Mutating a minibinder against a bacterial enzyme

The starting design was a 90-residue minibinder that lay with its first and fourth helices against a bacterial protein of the glutathione-dependent formaldehyde-activating enzyme family. Every structure and binding outcome here came from computation, and none was measured.

The target: MNTPFSGGCSCGAIRYTCSAKPLFSWNCHCRDCQRASGSAYCPVMYVSKGALTISGPEPRYASLHAESGRKVSRGLCAACGSNLFILADLVPDMQGVWAGSLDDPEIFWPQINVWTRSAPAWSRFDRSIECLDTAPDEQRFNALLQEALDL

The starting binder: GSNKGHFSIARALANVIINAIEKLLKLLGGKSKRMKELKDRLKAAGDDREKQKKVVRELAEALEKYKYKTAEERRVADKAIDFIRQNMLP

A model of the two together, with the target as the first chain:
């Protein structure tokens, strides 16, 4: 996988480059992701915040999930509405990038499906990729990060 | 069971590097006391991002300076250096 990689919103106002490989990537099937995207699930890459350079107007941040003191926000272009980023208080040093915003969509490959207990019956997705009923526990999350090193 | 608002990314990143250095030390036959010392210091830093940064900076320098004998040793060292620079020092 080559770095840097790039992406942006549909109208071109917001652009980004990322100087590092993703720390992990997944498809999230939770209800909040479904509502935010208007789709069956969200394909998202997570990168270290320090590796991401954003140009253009500030993204608008809207609540993606705000239960019980946890905040998850999506970053979107205010002009065209494209979903670009995810920020989560739970993982404050990381930033999600929606795979649909990539200039080259072929660089995205999910390692797991999370929250598949919420997947609607009409959703077809690649079940040969590991499926978790809910979120990964800490041990599984650490293993995802270990895979990023590619030893 | 973690604290509200934070998943321990610092500990997770440190574990990735600790595992890489353990692999490298096995390949080296344990010949680098400096790398072993830095690995132990990284374990001791726990979740502390500032302590981690100090240790991994020294570790990247040690990895760069070491004279490797095999391509596999160089590959593991180079991947560890890149991971540190991209994800742990910014």
């Amino acid at each position: 996988m080559n770095t840097p990689f790039s992406g942006g919103c549909s109208c071109g106002a917001i652009r980004y480059t990322c100087s590092a490989k993703p720390l992990f990537s997944w498809n999230c099937h939770c209800r909040d992701c479904q509502r935010a995207s208007g789709s069956a699930y969200c394909p998202v890459m997570y990168v270290s915040k320090g590796a991401l350079t954003i140009s253009g107007p500030e993204p608008r941040y809207a609540s993606l999930h705000a239960e019980s003191g946890r905040k998850v926000s999506r970053g979107l272009c205010a002009a065209c509405g494209s979903n670009l980023f995810i920020l989560a208080d739970l993982v404050p040093d990381m930033q999600g990038v929606w795979a649909g915003s990539l200039d080259d969509p072929e660089i995205f490959w999910p390692q797991i499906n999370v929250w598949t207990r919420s997947a609607p019956a009409w959703s077809r997705f690649d079940r040969s990729i590991e499926c978790l009923d809910t979120a990964p526990d800490e041990q599984r999350f650490n293993a995802l990060l270990q895979e990023a090193l590619d030893l | 069971g973690s604290n509200k608002g934070h998943f321990s990314i610092a500990r997770a990143l440190a574990n990735v590097i600790i595992n890489a250095i353990e692999k490298l030390l096995k390949l080296l036959g344990g010949k680098s006391k400096r790398m072993k010392e830095l690995k132990d210091r990284l374990k001791a830093a726990g979740d502390d991002r500032e302590k981690q940064k100090k240790v991994v900076r020294e570790l990247a320098e040690a990895l760069e300076k070491y004279k490797y004998k095999t391509a596999e040793e160089r590959r593991v060292a180079d991947k560890a250096i890149d991971f540190i620079r991209q994800n742990m020092l910014p």

Helix 1 ran along the target's C-terminal helix, meeting F141, L145 and L149. Helix 4 reached the target's L23 and its tail, D150 and L151.

The first design carried R11K, at a helix 1 arginine that formed a salt bridge with target E138. Predicted binding was essentially unchanged, and R11 stayed. The lysine found no lasting partner, suggesting that the bridge contributed little.

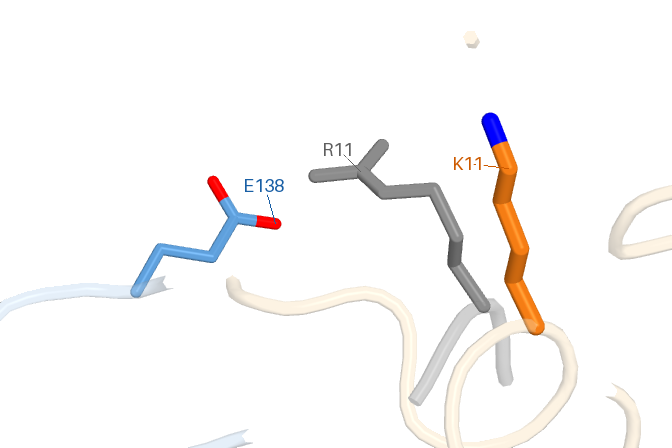
R11K beside target E138, with the old side chain gray, the new one orange and target residues blue. Here and below, any dashes link polar atoms that lie close in one sampled model; some don't hold up in repeat predictions, and the text doesn't count them.

Next door, A12R replaced an alanine that only grazed target F141, N142 and L145. This was predicted to boost binding and became the running best. R12 lay against F141 and L145, hydrogen-bonded to N142 and took over the E138 bridge from binder R11. Arginine probably suited this mixed patch by offering both a hydrocarbon stem and a charged tip.

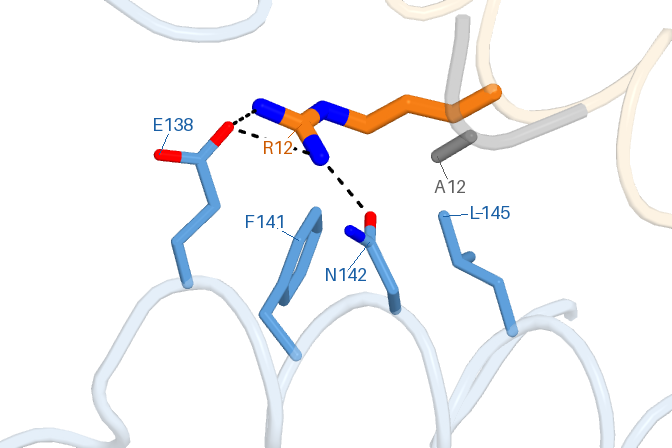
A12R with target E138, F141, N142 and L145.

V16A and A20F came together on helix 1, where V16 rested on target L145, Q146 and L149, and binder A20 brushed L149 and L151. The pair was predicted to diminish binding sharply, left no reliable pose and was dropped. Lost valine packing or crowding by phenylalanine could have been responsible.

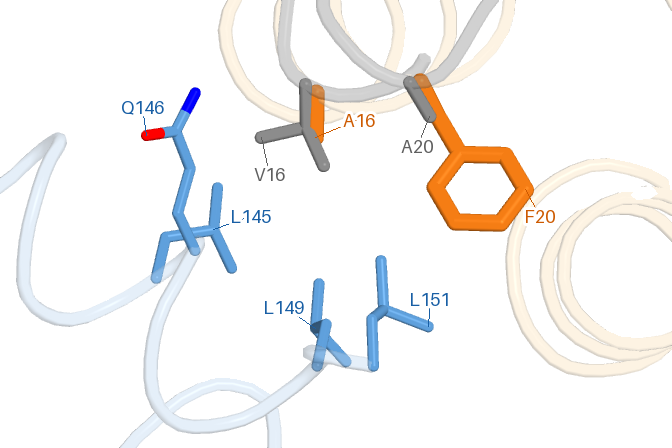
V16A and A20F with target L145, Q146, L149 and L151.

On helix 4, K79F changed a lysine that touched target L151 and paired with D150, though near the like-charged target K21. Predicted binding diminished greatly, so K79 stayed. The binder could not be placed with confidence, suggesting that the salt bridge outweighed the repulsion, or that a ring fitted poorly.

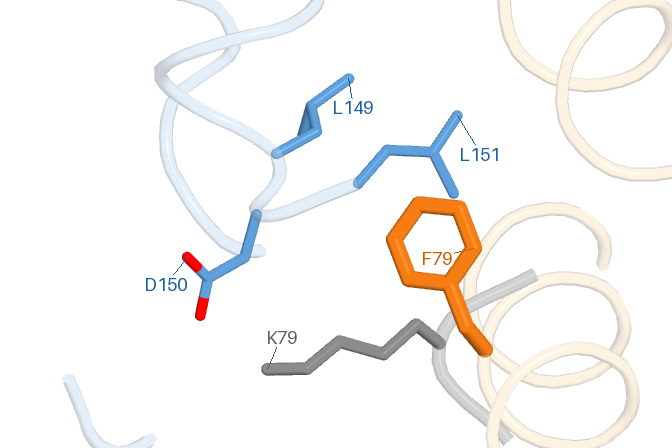
K79F with target L149, D150 and L151.

The next design combined K23F, at a helix 1 residue skimming target L151, with D82E, at a helix 4 residue lacking a stable partner. Together they were predicted to boost binding, and both were kept. F23 still only skimmed L151, while E82 formed a salt bridge with target K21. Glutamate's extra reach seemed the likelier cause, though neither mutation was tested alone.

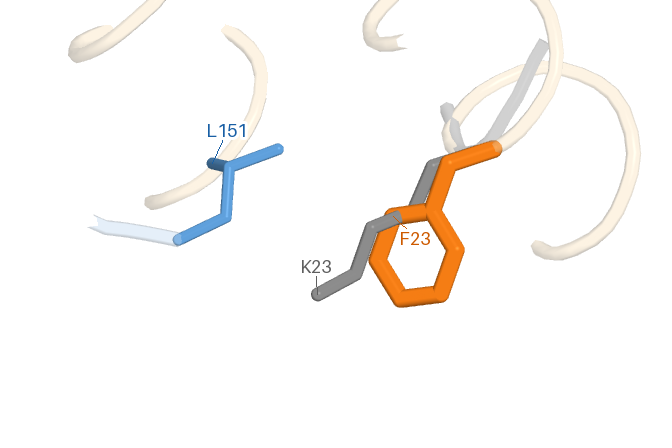
K23F beside target L151.

R12K and N19V altered the arginine paired with target E138 and a helix 1 asparagine hydrogen-bonded to target Q146. This design was predicted to diminish binding and was set aside. K12 kept much the same contacts, whereas V19 touched Q146 without the hydrogen bond. That loss may have mattered, as may lysine's smaller tip.

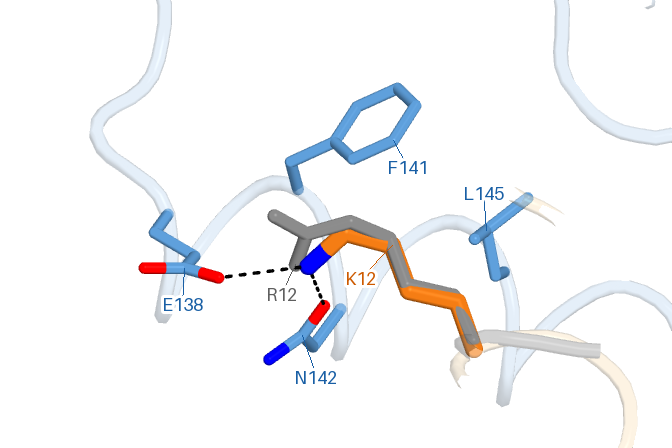
R12K with target E138, F141, N142 and L145.

Q86N and N87F followed on helix 4, where Q86 met target A20 and the K21 backbone, and N87 leaned on target L23. Predicted binding held level, and the running best stood. N86 preserved the backbone hydrogen bond, and F87 spread over target K21, P22, L23 and A148. Helix 1 lost its hydrogen bonds to target Q146, perhaps cancelling the added packing.

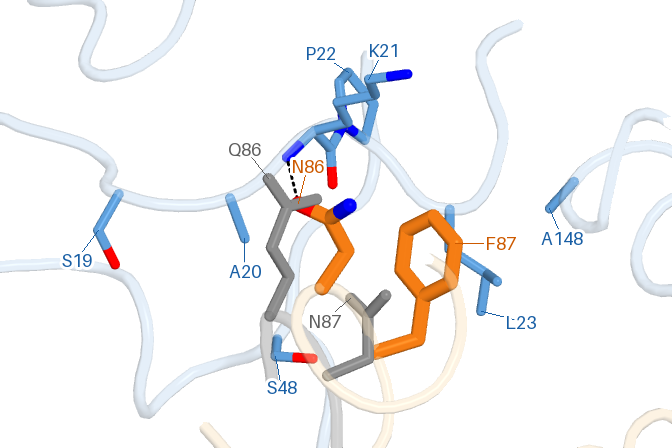
Q86N and N87F with target A20, K21, P22, L23 and A148.

H6Y changed a loop histidine resting on target L90, alongside E22K at a helix 1 position with no persistent contact. The result was a steep fall in predicted binding, and neither was retained. The binder sat differently, with Y6 hydrogen-bonded to target D32 and Y46 and K22 still unengaged. The new contacts apparently did not make up for the old arrangement.

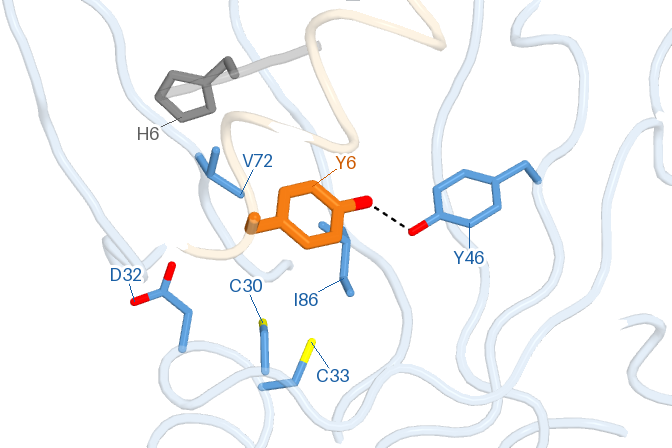
H6Y with target C30, D32, C33 and Y46, the old binder overlaid on the new pose.

H6N then replaced the same histidine on target L90 by itself. It left predicted binding about where it was, and H6 remained. Asparagine held no regular contact, so the L90 contact seemed dispensable.

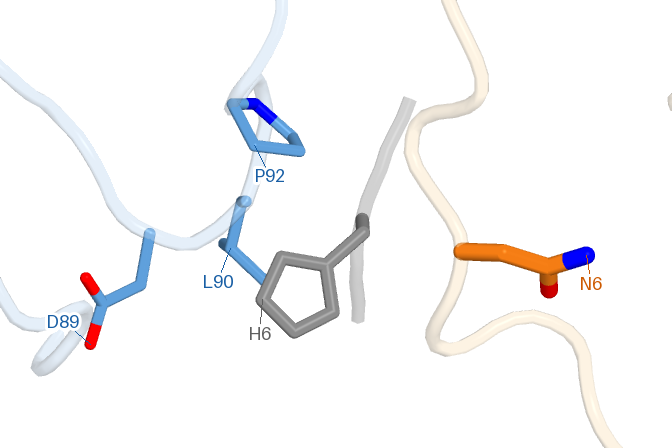
H6N with target D89, L90 and P92.

V16D and F83M changed the valine on the target's C-terminal helix and a helix 4 phenylalanine lying against target L23 and L149. They were predicted to diminish binding severely and were discarded. No dependable pose emerged. Burying a charge against leucines was probably costly, although losing the ring could also have hurt.

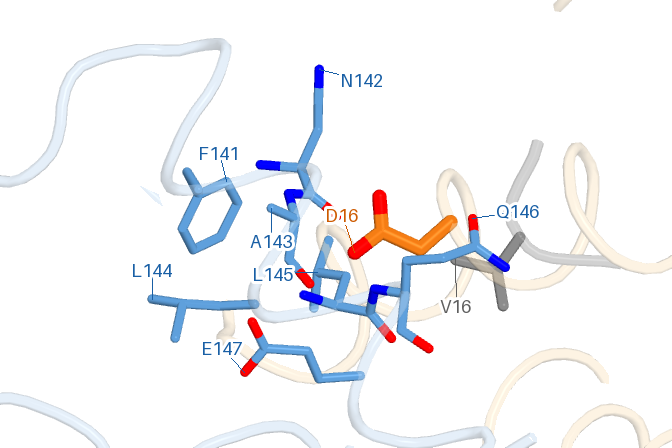
V16D overlaid on the earlier pose, with target N142, L145 and Q146.

At those same leucine-facing positions, another design introduced V16H and F83W. Predicted binding again diminished greatly, with no convincing placement, and the running best stood. A polar histidine and a larger tryptophan may each have fitted this nonpolar surface badly.

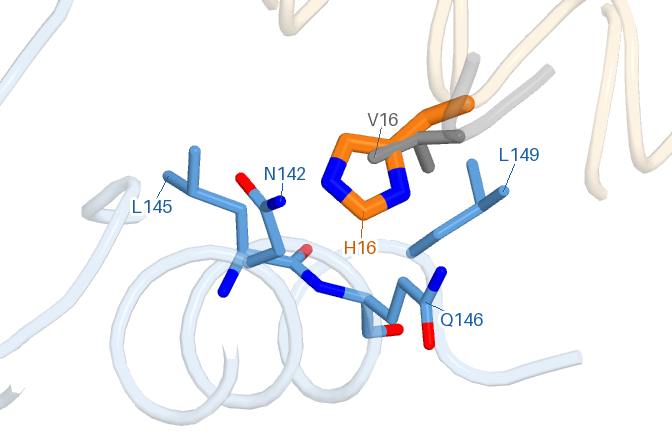
V16H with target N142, L145, Q146 and L149.

H6Y, F7K and N87L arrived together, replacing residues that respectively touched target L90, grazed E138 and rested on L23. The trio was predicted to diminish binding heavily and was not kept. Without a trustworthy pose, contacts could not explain why. Both designs containing Y6 fared poorly, but neither isolated it.

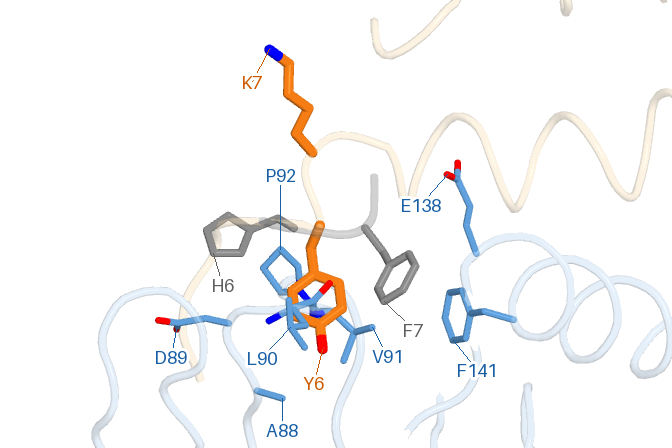
H6Y and F7K overlaid on the earlier pose, with target L90, P92, E138 and F141.

R12P and F83V replaced the arginine bridging to target E138 and the ring on target L23 and L149. A large drop in predicted binding ruled this design out. The binder shifted, with P12 just brushing target L90 and D93, and V83 meeting L149 and L151. Proline could not supply arginine's polar bonds and may have distorted helix 1, while valine offered less surface than the ring.

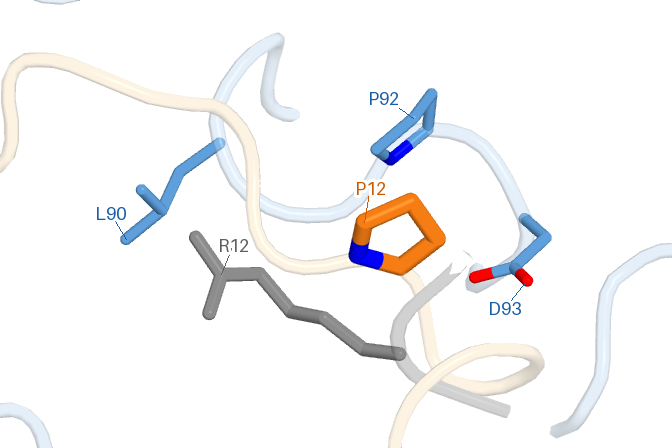
R12P with target L90, P92 and D93, the old binder overlaid on the new pose.

I9M, N87H and P90V changed a helix 1 residue on target D93 and M94, a helix 4 residue on L23, and the binder's terminal residue on G50. The combination was predicted to boost binding and became the running best. M9 reached target V91, M94, F141 and L145, H87 added a hydrogen bond to target S48, and V90 stayed on G50. Fuller nonpolar packing and the new bond plausibly helped, but the credit could not be divided.

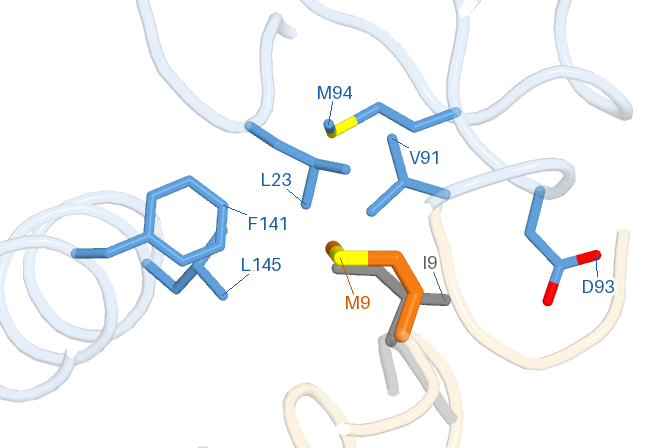
I9M with target V91, D93, M94, F141 and L145.

F7Q exchanged a loop phenylalanine that by then scarcely reached target E138. It made no appreciable difference to predicted binding, so F7 stayed. Glutamine only brushed target E138 and N142, consistent with a peripheral position.

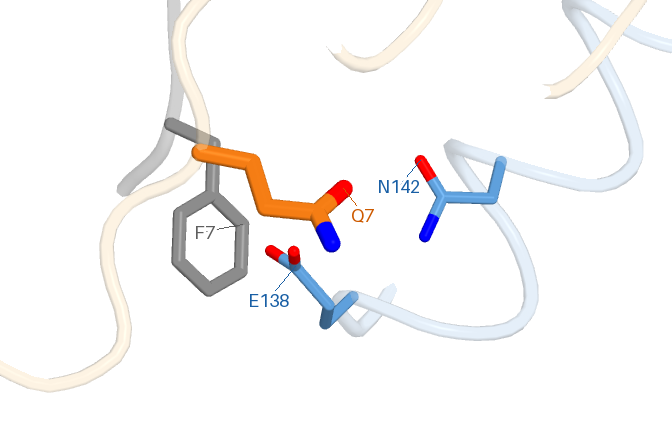
F7Q with target E138 and N142.

S2L and H87L replaced a loop serine grazing target R70 and the histidine touching target L23 and bonded to S48. They were predicted to diminish binding greatly and were rejected, with the pose left uncertain. Losing the S48 bond was unlikely to be the whole story, since N87 and F87 had managed without it. Leucine itself may have fitted poorly, but it was never tested alone.

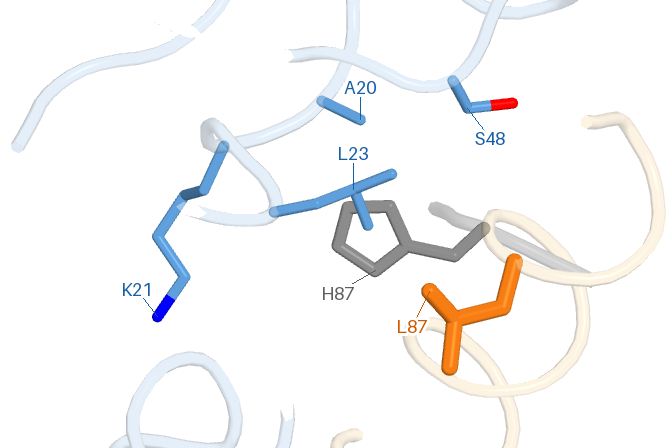
H87L with target A20, K21, L23 and S48.

The overall best design carried I9M, A12R, K23F, D82E, N87H and P90V. It had a confidently modelled interface and was predicted to bind far better than the start.

Its sequence: GSNKGHFSMARRLANVIINAIEFLLKLLGGKSKRMKELKDRLKAAGDDREKQKKVVRELAEALEKYKYKTAEERRVADKAIEFIRQHMLV

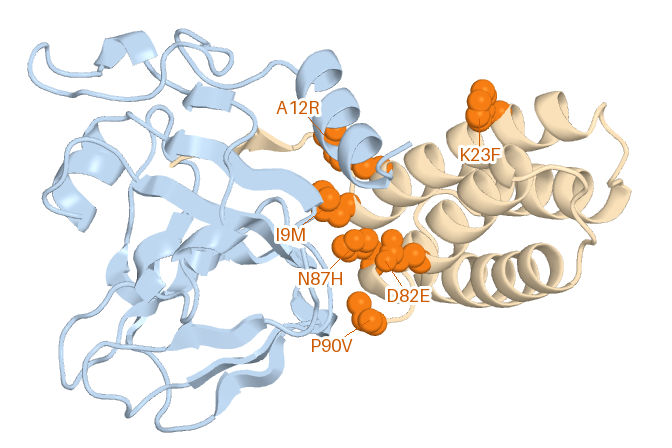
The final complex, with the target pale blue, the binder pale orange and side chains that differ from the start as orange spheres.

On binder helix 1, the predictions favored nonpolar M9 and compact V16 against the target's F141, L145 and L149, with R12 reaching target E138 and N142, and N19 hydrogen-bonding to target Q146. On helix 4, they favored K79 and E82 opposite target D150 and K21, the F83 ring against target L23 and L149, and hydrogen-bonding side chains at 86 and 87. Among the gains, only R12 was isolated.

The predictions argued against a ring at binder position 79 and, from combined mutations only, against shrinking V16 or making it polar, replacing F83, or placing proline at 12, tyrosine at 6 or leucine at 87. Overall, they favored well-fitted nonpolar side chains on the target's leucines, bordered by complementary charges and hydrogen bonds.